# Mutations in an antibody Fv designed against Rof

The target is the transcriptional antiterminator Rof from Pseudomonadota: MINHRNESDYQPISCASYDQYEIAIMHRSRMHLVWDDGNVIYDQVVTPLNLRTADGQEFLVLRLDTGETREVRLDHIRRVATL

The starting Fv, numbered sequentially along each chain, is: VH: EVQLVQSGAEVKKPGASVKVSCKASGYTFIADVMYWVRQAPGQGLEWIGEINTNTGRTNFNEKFKSRATLTVDTSTSTAYLELSSLRSEDTAVYYCARDFPFDYWGQGTLVTVSS VL: DIQMTQSPSSLSASVGDRVTITCKASQNINKLLAWFQQKPGKAPKGLIYSASTLASGVPSRFSGSGSGTDFTLTISSLQPEDFATYYCQQYRSIARTFGQGTKVEIK

Co-folded model of the target and the binder:
């Protein structure tokens, strides 16, 4: 379960970047994603599934190559490269 | 071609502040993290902190958190490190670099702190 | 903070030698480790990321291996331009740390 918090520190990404995630979701384009959880950095190949907004925060819903589904807050994404 | 070009060398007195710039060209800051590293003479590399150039989100080495400020001006594609309350042990070359995959580095800015 | 310890601190070698530098992390960093080369008066240059992935334009004589806590940089046949100081960096934590460096000198 994603632990959502109503944090004042959420900083929205640009519309252009948001649109890039929408395109990747439409095409099921696997991507090399580097993100953090506020402490630890993750570097994995993922499949983007959806975008979700909750409590003023925006998330990428994705699937890891292990099959696990995860949600990543958009302002914690550090690098994206399509494969 | 991607380049990170830093501002020139600085000489400061203890207690002053310094602001080092890092201008990016050949790409925009839109989906990237820039980080800052320093190297005292004859010493190794020390990570200062980082800024997400898309959102302005920052993280710092706890050692510098009270004295360091990172900003980005997206209209000029320029990142800034400001370090306040300078001491002689802050004498170092300061580098900006693109975070993962660590492929581009600025040329370095020598900051000398002496009375 | 995650401590990174390099061995050796320095070494002397001849052109053509195989050089091995190790880096130990104080805790598991998976494969989130990068290697850098730095020549005097120059900025560091990325060699390897993700423990074993060669950065663009880096000669194939450089290789990296390891996972978890123990990592190795290998130069298979040392060239004159390889005399430099080498650093590892963990990026498992947002708070990045570097090894203390390994200076490779001409014998």
């Amino acid at each position: 379960m994603i632990n959502h918090r109503n944090e004042s520190d959420y900083q929205p990404i640009s519309c252009a970047s948001y649109d890039q995630y929408e395109i990747a979701i439409m095409h099921r384009s696997r991507m090399h994603l580097v993100w953090d959880d506020g402490n630890v950095i993750y570097d994995q190949v993922v499949t983007p599934l959806n975008l979700r907004t909750a409590d003023g925060q925006e998330f990428l819903v994705l699937r890891l190559d292990t099959g696990e589904t995860r949600e990543v807050r958009l302002d914690h994404i550090r690098r994206v490269a399509t494969l | 071609e991607v380049q990170l070009v830093q501002s020139g060398a600085e000489v400061k007195k203890p207690g002053a502040s310094v602001k080092v710039s890092c201008k990016a060209s050949g790409y925009t800051f839109i989906a990237d993290v820039m980080y800052w590293v320093r190297q005292a003479p004859g010493q190794g590399l020390e990570w200062i902190g980082e800024i997400n150039t898309n959102t302005g989100r920052t993280n710092f080495n706890e050692k510098f958190k009270s004295r360091a400020t990172l900003t980005v001006d997206t209209s000029t594609s320029t990142a800034y490190l400001e370090l306040s309350s300078l001491r002689s042990e802050d004498t170092a070359v300061y580098y900006c670099a693109r975070d993962f995959p660590f492929d581009y580095w600025g040329q370095g800015t020598l900051v000398t702190v002496s009375s | 903070d995650i401590q990174m310890t390099q061995s050796p601190s320095s070494l002397s070698a001849s052109v053509g030698d195989r050089v091995t530098i190790t880096c130990k992390a104080s805790q598991n960093i998976n494969k989130l480790l990068a290697w850098f080369q730095q020549k005097p008066g120059k900025a560091p240059k990325g060699l390897i990321y993700s423990a074993s992935t060669l950065a663009s334009g880096v000669p194939s004589r450089f290789s990296g291996s390891g996972s978890g806590t123990d990592f190795t940089l290998t130069i298979s046949s040392l060239q004159p331009e390889d005399f430099a100081t080498y650093y590892c960096q963990q990026y498992r934590s947002i708070a990045r740390t570097f090894g203390q460096g390994t200076k490779v000198e001409i014998k």

All structures and binding effects described here are computed predictions, not measurements.

## Light I94F and R96K

Light I94 contacts target D36, G38, N39 and I41, while light R96 lies near the like-charged target R78. Combining I94F with R96K is expected to reduce affinity, so the starting Fv remains the working design. Phenylalanine loses the backbone hydrogen bond to N39, a possible cost, and lysine leaves the charge conflict in place.

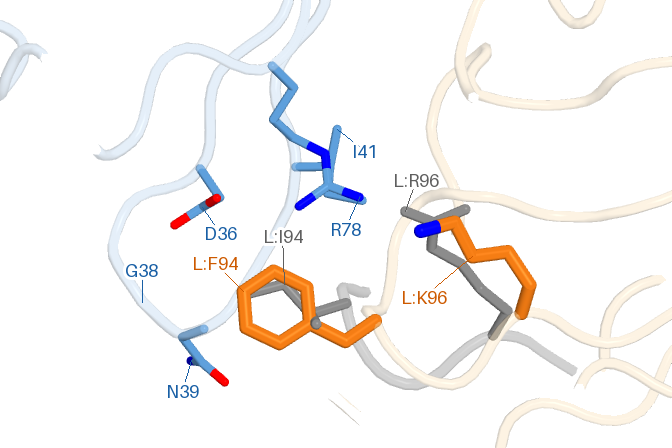
Light I94F and R96K, old side chains gray and new ones orange, with target D36, N39, I41 and R78 in blue. The close-ups each come from a single predicted structure, whose polar contacts are dashed; the discussion ignores those that don't recur across predictions.

## Heavy N52L, light L32F and A95P

Heavy N52 hydrogen-bonds to the target I77 backbone, light L32 meets target D43, and light A95 has no steady partner. The variant is a far poorer predicted binder. Light F32 still meets D43, but leucine cannot supply asparagine's hydrogen bond, which may contribute.

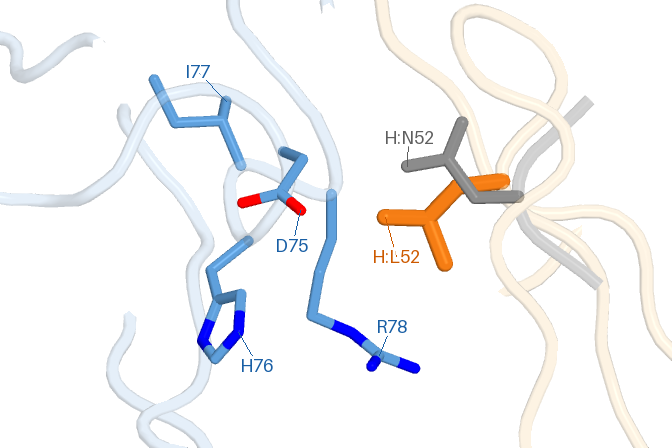
Heavy N52L with target D75, H76, I77 and R78.

## Heavy D32R, light R92Q

Heavy D32 grazes target R78 and R79; light R92 rests against target V40 and bonds backbone to backbone with I41. Mutating both gives a predicted loss. Glutamine keeps the bond without the V40 packing, and heavy R32 brings positive charge beside R79. Either could be unfavorable.

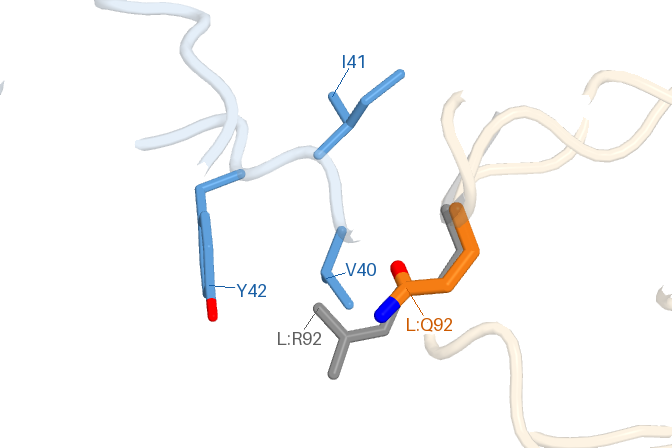
Light R92Q with target V40, I41 and Y42.

## Heavy N54R and R98H

Heavy N54 hydrogen-bonds to target S17 and the S14 backbone, and heavy R98 sits near target R79. This variant is less likely to bind, by the model. Heavy R54 loses those bonds, which probably outweighs any relief of repulsion at position 98.

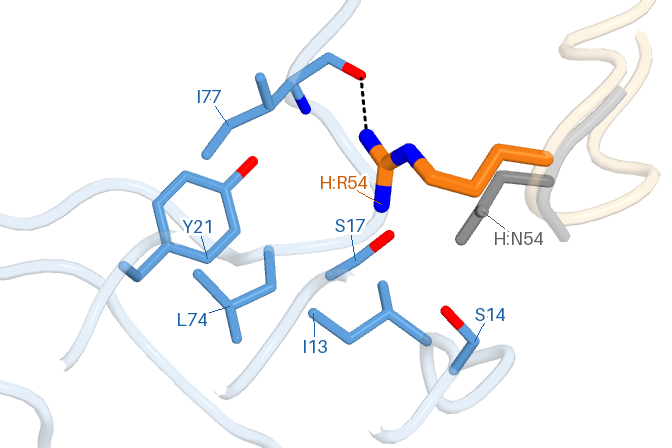
Heavy N54R with target I13, S14, S17 and L74.

## Heavy R57E and D99M, light I94V

Heavy R57 and D99 form salt bridges with target D36 and R78, respectively, and light I94 lies against the target loop around N39. The predicted loss on replacing them is large. The model cannot place the Fv reliably, so broken charge pairing is only a plausible explanation.

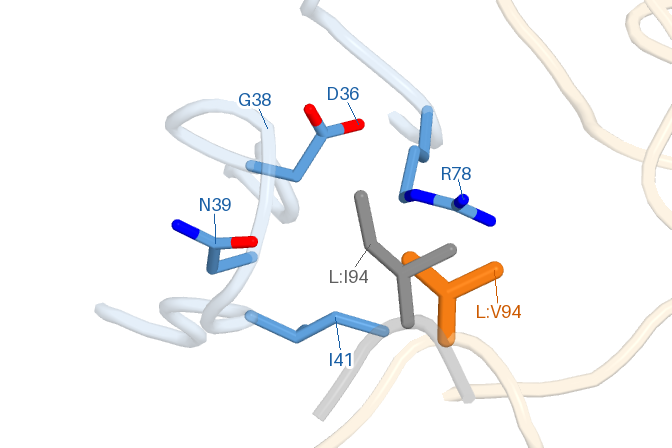
Light I94V with target D36, G38, N39 and I41.

## Light Y91N and R96E

Light Y91 brushes target I41 and D43, while light R96 neighbors target R78. Predicted binding is essentially unchanged, and neither mutation is kept. Light E96 gains a salt bridge to R78 as heavy D99 loses its own, suggesting that one pairing merely replaces another.

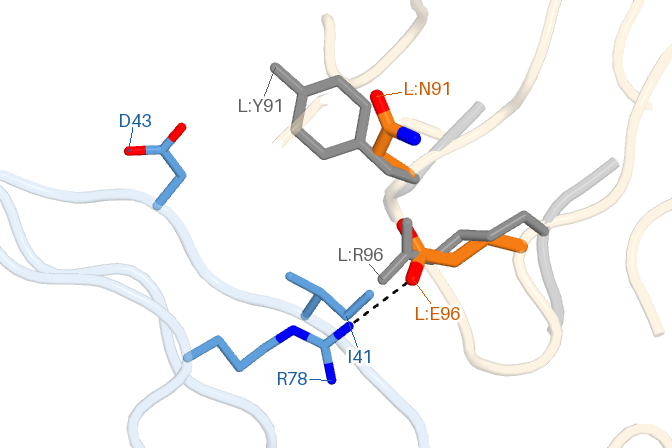
Light Y91N and R96E with target I41, D43 and R78.

## Heavy E50N and F100A

Heavy E50 pairs with target R78, and heavy F100 covers target H32, V34, D43 and R79. Together the mutations are expected to reduce affinity sharply. The salt bridge disappears, and alanine retains only R79, adding a backbone hydrogen bond. Lost charge and lost aromatic surface may both matter.

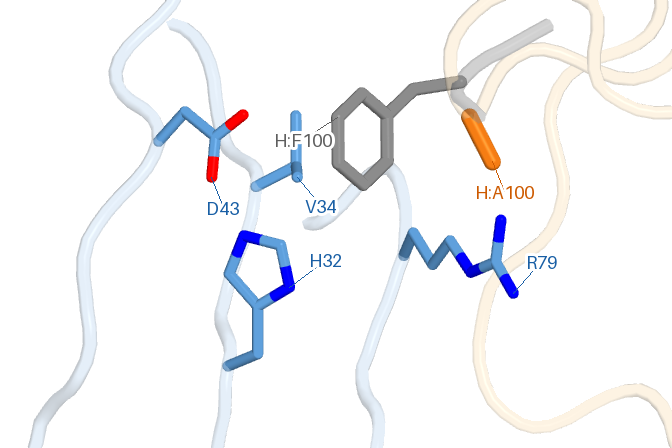
Heavy F100A with target H32, V34, D43 and R79.

## Heavy T55S, light S93V

Heavy T55 contacts target Q11, I13 and D75, whereas light S93 only skims target N39 and I41. The result is a predicted gain and becomes the working design. Serine keeps Q11 and D75, and valine settles against N39. That added packing may help, though neither mutation is tested alone.

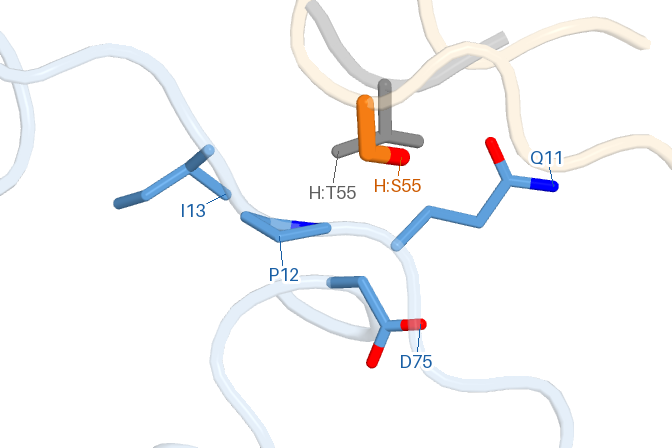
Heavy T55S with target Q11, I13 and D75.

## Heavy G56T, light V93N

Heavy G56 is in marginal contact with target Q11, and light V93 leans on target N39. The variant is a poorer predicted binder and is set aside. Threonine adds no firm contact, while asparagine loosens the N39 packing, consistent with a useful role for valine.

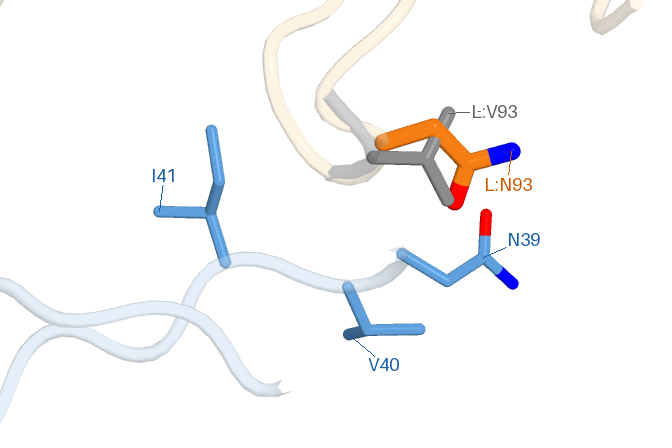
Light V93N with target N39, V40 and I41.

## Heavy D32Y, V33W and N54D

In the working design, heavy D32 forms a salt bridge with target R79, heavy V33 touches target R78, and heavy N54 hydrogen-bonds to target S14 and S17. The mutations are expected to enhance affinity, and all are carried forward.

Tyrosine lies against R79 and hydrogen-bonds to it. Tryptophan spans target H76, I77 and R78 and bonds to the I77 backbone, while aspartate preserves asparagine's contacts. Heavy R57 also trades target D36 for D9. The broader aromatic surfaces are a likely, but not isolated, source of the gain.

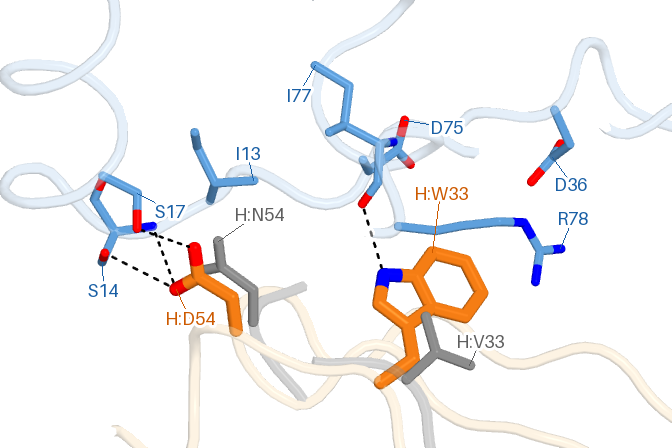
Heavy N54D and V33W with target S14, S17, I77 and R78.

## Heavy T58S, light I94M

Heavy T58 grazes target Q11, and light I94 fits against target D36, G38 and N39. By the model, this variant is less likely to bind. Methionine holds N39 but loses D36 and G38, suggesting that isoleucine's shape suits this surface better.

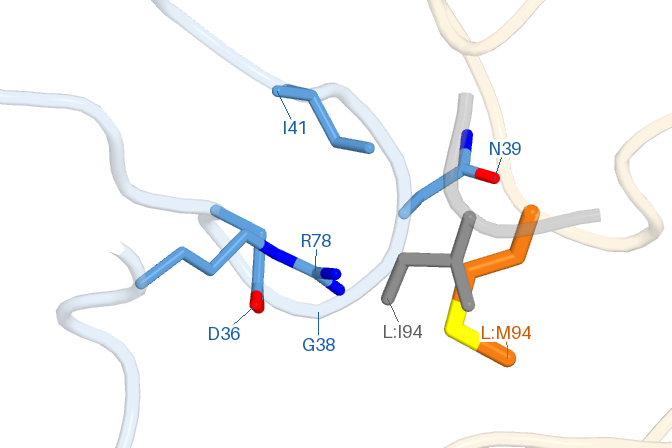
Light I94M with target D36, G38, N39 and I41.

## Heavy S55N, light L32E and V93L

Heavy S55 contacts target Q11 and I13. Light L32 lightly touches target I41 and D43, and light V93 now only skims target N39 to I41. A large predicted loss follows from these mutations. Light E32 bonds to the D43 backbone but puts acid beside acid, and heavy W33 loses its packing with target H76 and I77. Both effects may contribute.

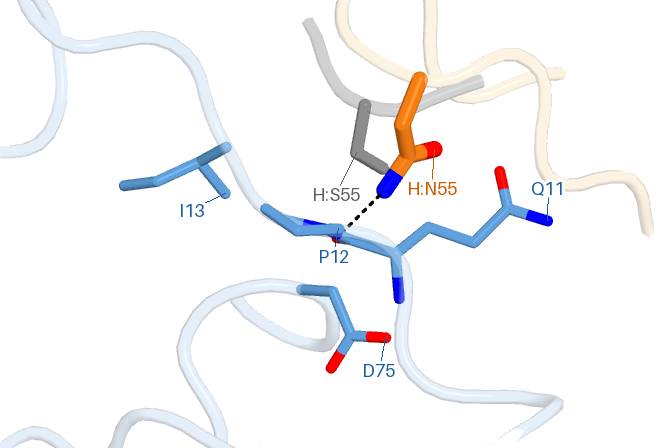
Heavy S55N with target Q11, I13 and D75.

## Heavy F102L, light Y91L

Heavy F102 makes no lasting target contact, and light Y91 just reaches target I41. The double leucine variant is a better predicted binder and becomes the working design. Neither leucine adds a contact. Light V93 regains its packing with target N39, but the contacts do not clearly explain the gain.

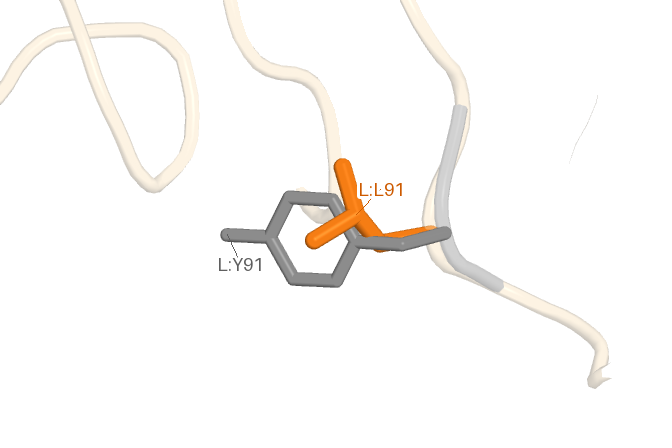
Light Y91L, with no target residue near enough to be drawn.

## Heavy I30V, W33V and S55T

Heavy I30 brushes target S14 and S17, heavy W33 covers target H76 to R78, and heavy S55 meets target Q11 and I13. Expected affinity falls steeply. Heavy V33 reaches only R78, heavy V30 loses touch, and heavy T55 keeps serine's contacts while adding target D75. Removal of the tryptophan ring and its hydrogen bond seems the likeliest cause.

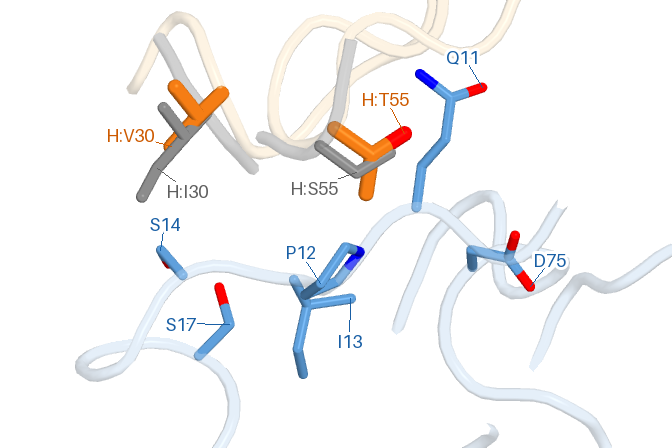
Heavy S55T and I30V with target Q11, I13, S14, S17 and D75.

## Heavy Y32T, light L91Y

Heavy Y32 engages target R79, while light L91 scarcely reaches target I41. The model makes this variant far less likely to bind. Threonine leaves R79, and heavy W33 loses packing with target I77. The shorter side chain probably matters, although the light-chain reversion may share responsibility.

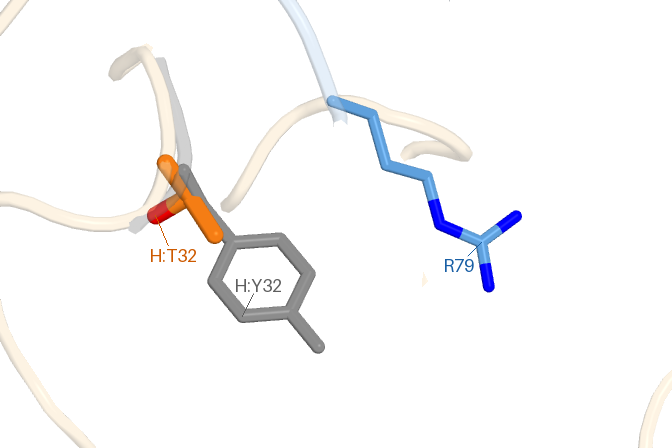
Heavy Y32T with target R79.

## Heavy Y32S and D54N

Heavy Y32 hydrogen-bonds to target R79, and heavy D54 to target S14 and S17. Replacing both brings a large predicted loss. Serine misses R79, asparagine drops the bond to the S14 side chain, and heavy W33 again loses packing with target I77. The parallel with Y32T suggests that small residues cannot replace this tyrosine.

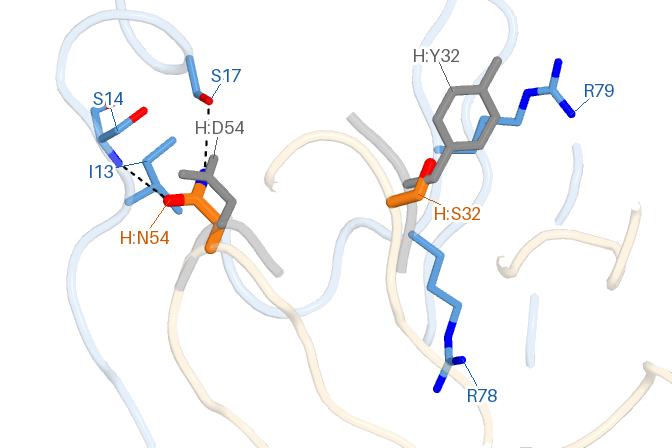
Heavy D54N and Y32S with target S14, S17, R78 and R79.

## The final design and what Rof favors

The best design carries heavy D32Y, V33W, N54D, T55S and F102L with light Y91L and S93V. It is a far better predicted binder than the start, with a confidently modelled interface.

Its sequence is: VH: EVQLVQSGAEVKKPGASVKVSCKASGYTFIAYWMYWVRQAPGQGLEWIGEINTDSGRTNFNEKFKSRATLTVDTSTSTAYLELSSLRSEDTAVYYCARDFPLDYWGQGTLVTVSS VL: DIQMTQSPSSLSASVGDRVTITCKASQNINKLLAWFQQKPGKAPKGLIYSASTLASGVPSRFSGSGSGTDFTLTISSLQPEDFATYYCQQLRVIARTFGQGTKVEIK

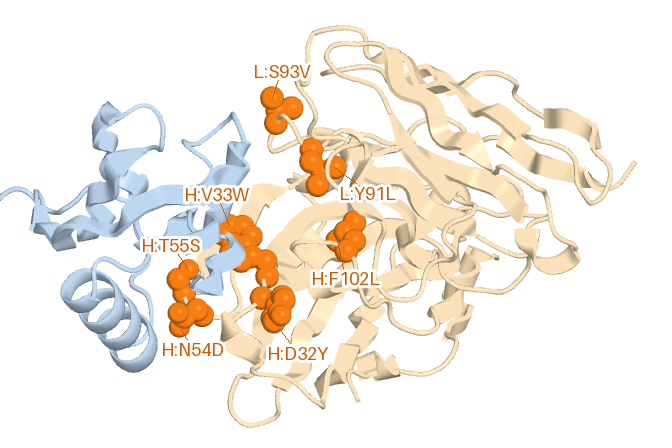
The final complex, with the target pale blue, the binder pale orange and side chains that differ from the start as orange spheres.

The predictions favor aromatic side chains that can also hydrogen-bond along target H76 to R79: tyrosine at heavy 32 and tryptophan at heavy 33, with acidic heavy E50 pairing with R78. Compact polar residues at heavy 52, 54 and 55 suit the target D75 backbone, S14, S17 and Q11, while heavy R57 complements target D9 and D75. Across target V34 to I41, the models favor hydrophobic packing by heavy F100 and light V93 and I94, alongside light R92 against V40. Leucines at heavy 102 and light 91 are favored as a pair, for unclear reasons.

Because mutations are tested in groups, individual preferences remain inferences. The predictions argue against shrinking heavy 32, 33 or 100, removing hydrogen-bonding groups at heavy 52 or 54, and reshaping light I94. They also disfavor new like charges beside target R79 or D43.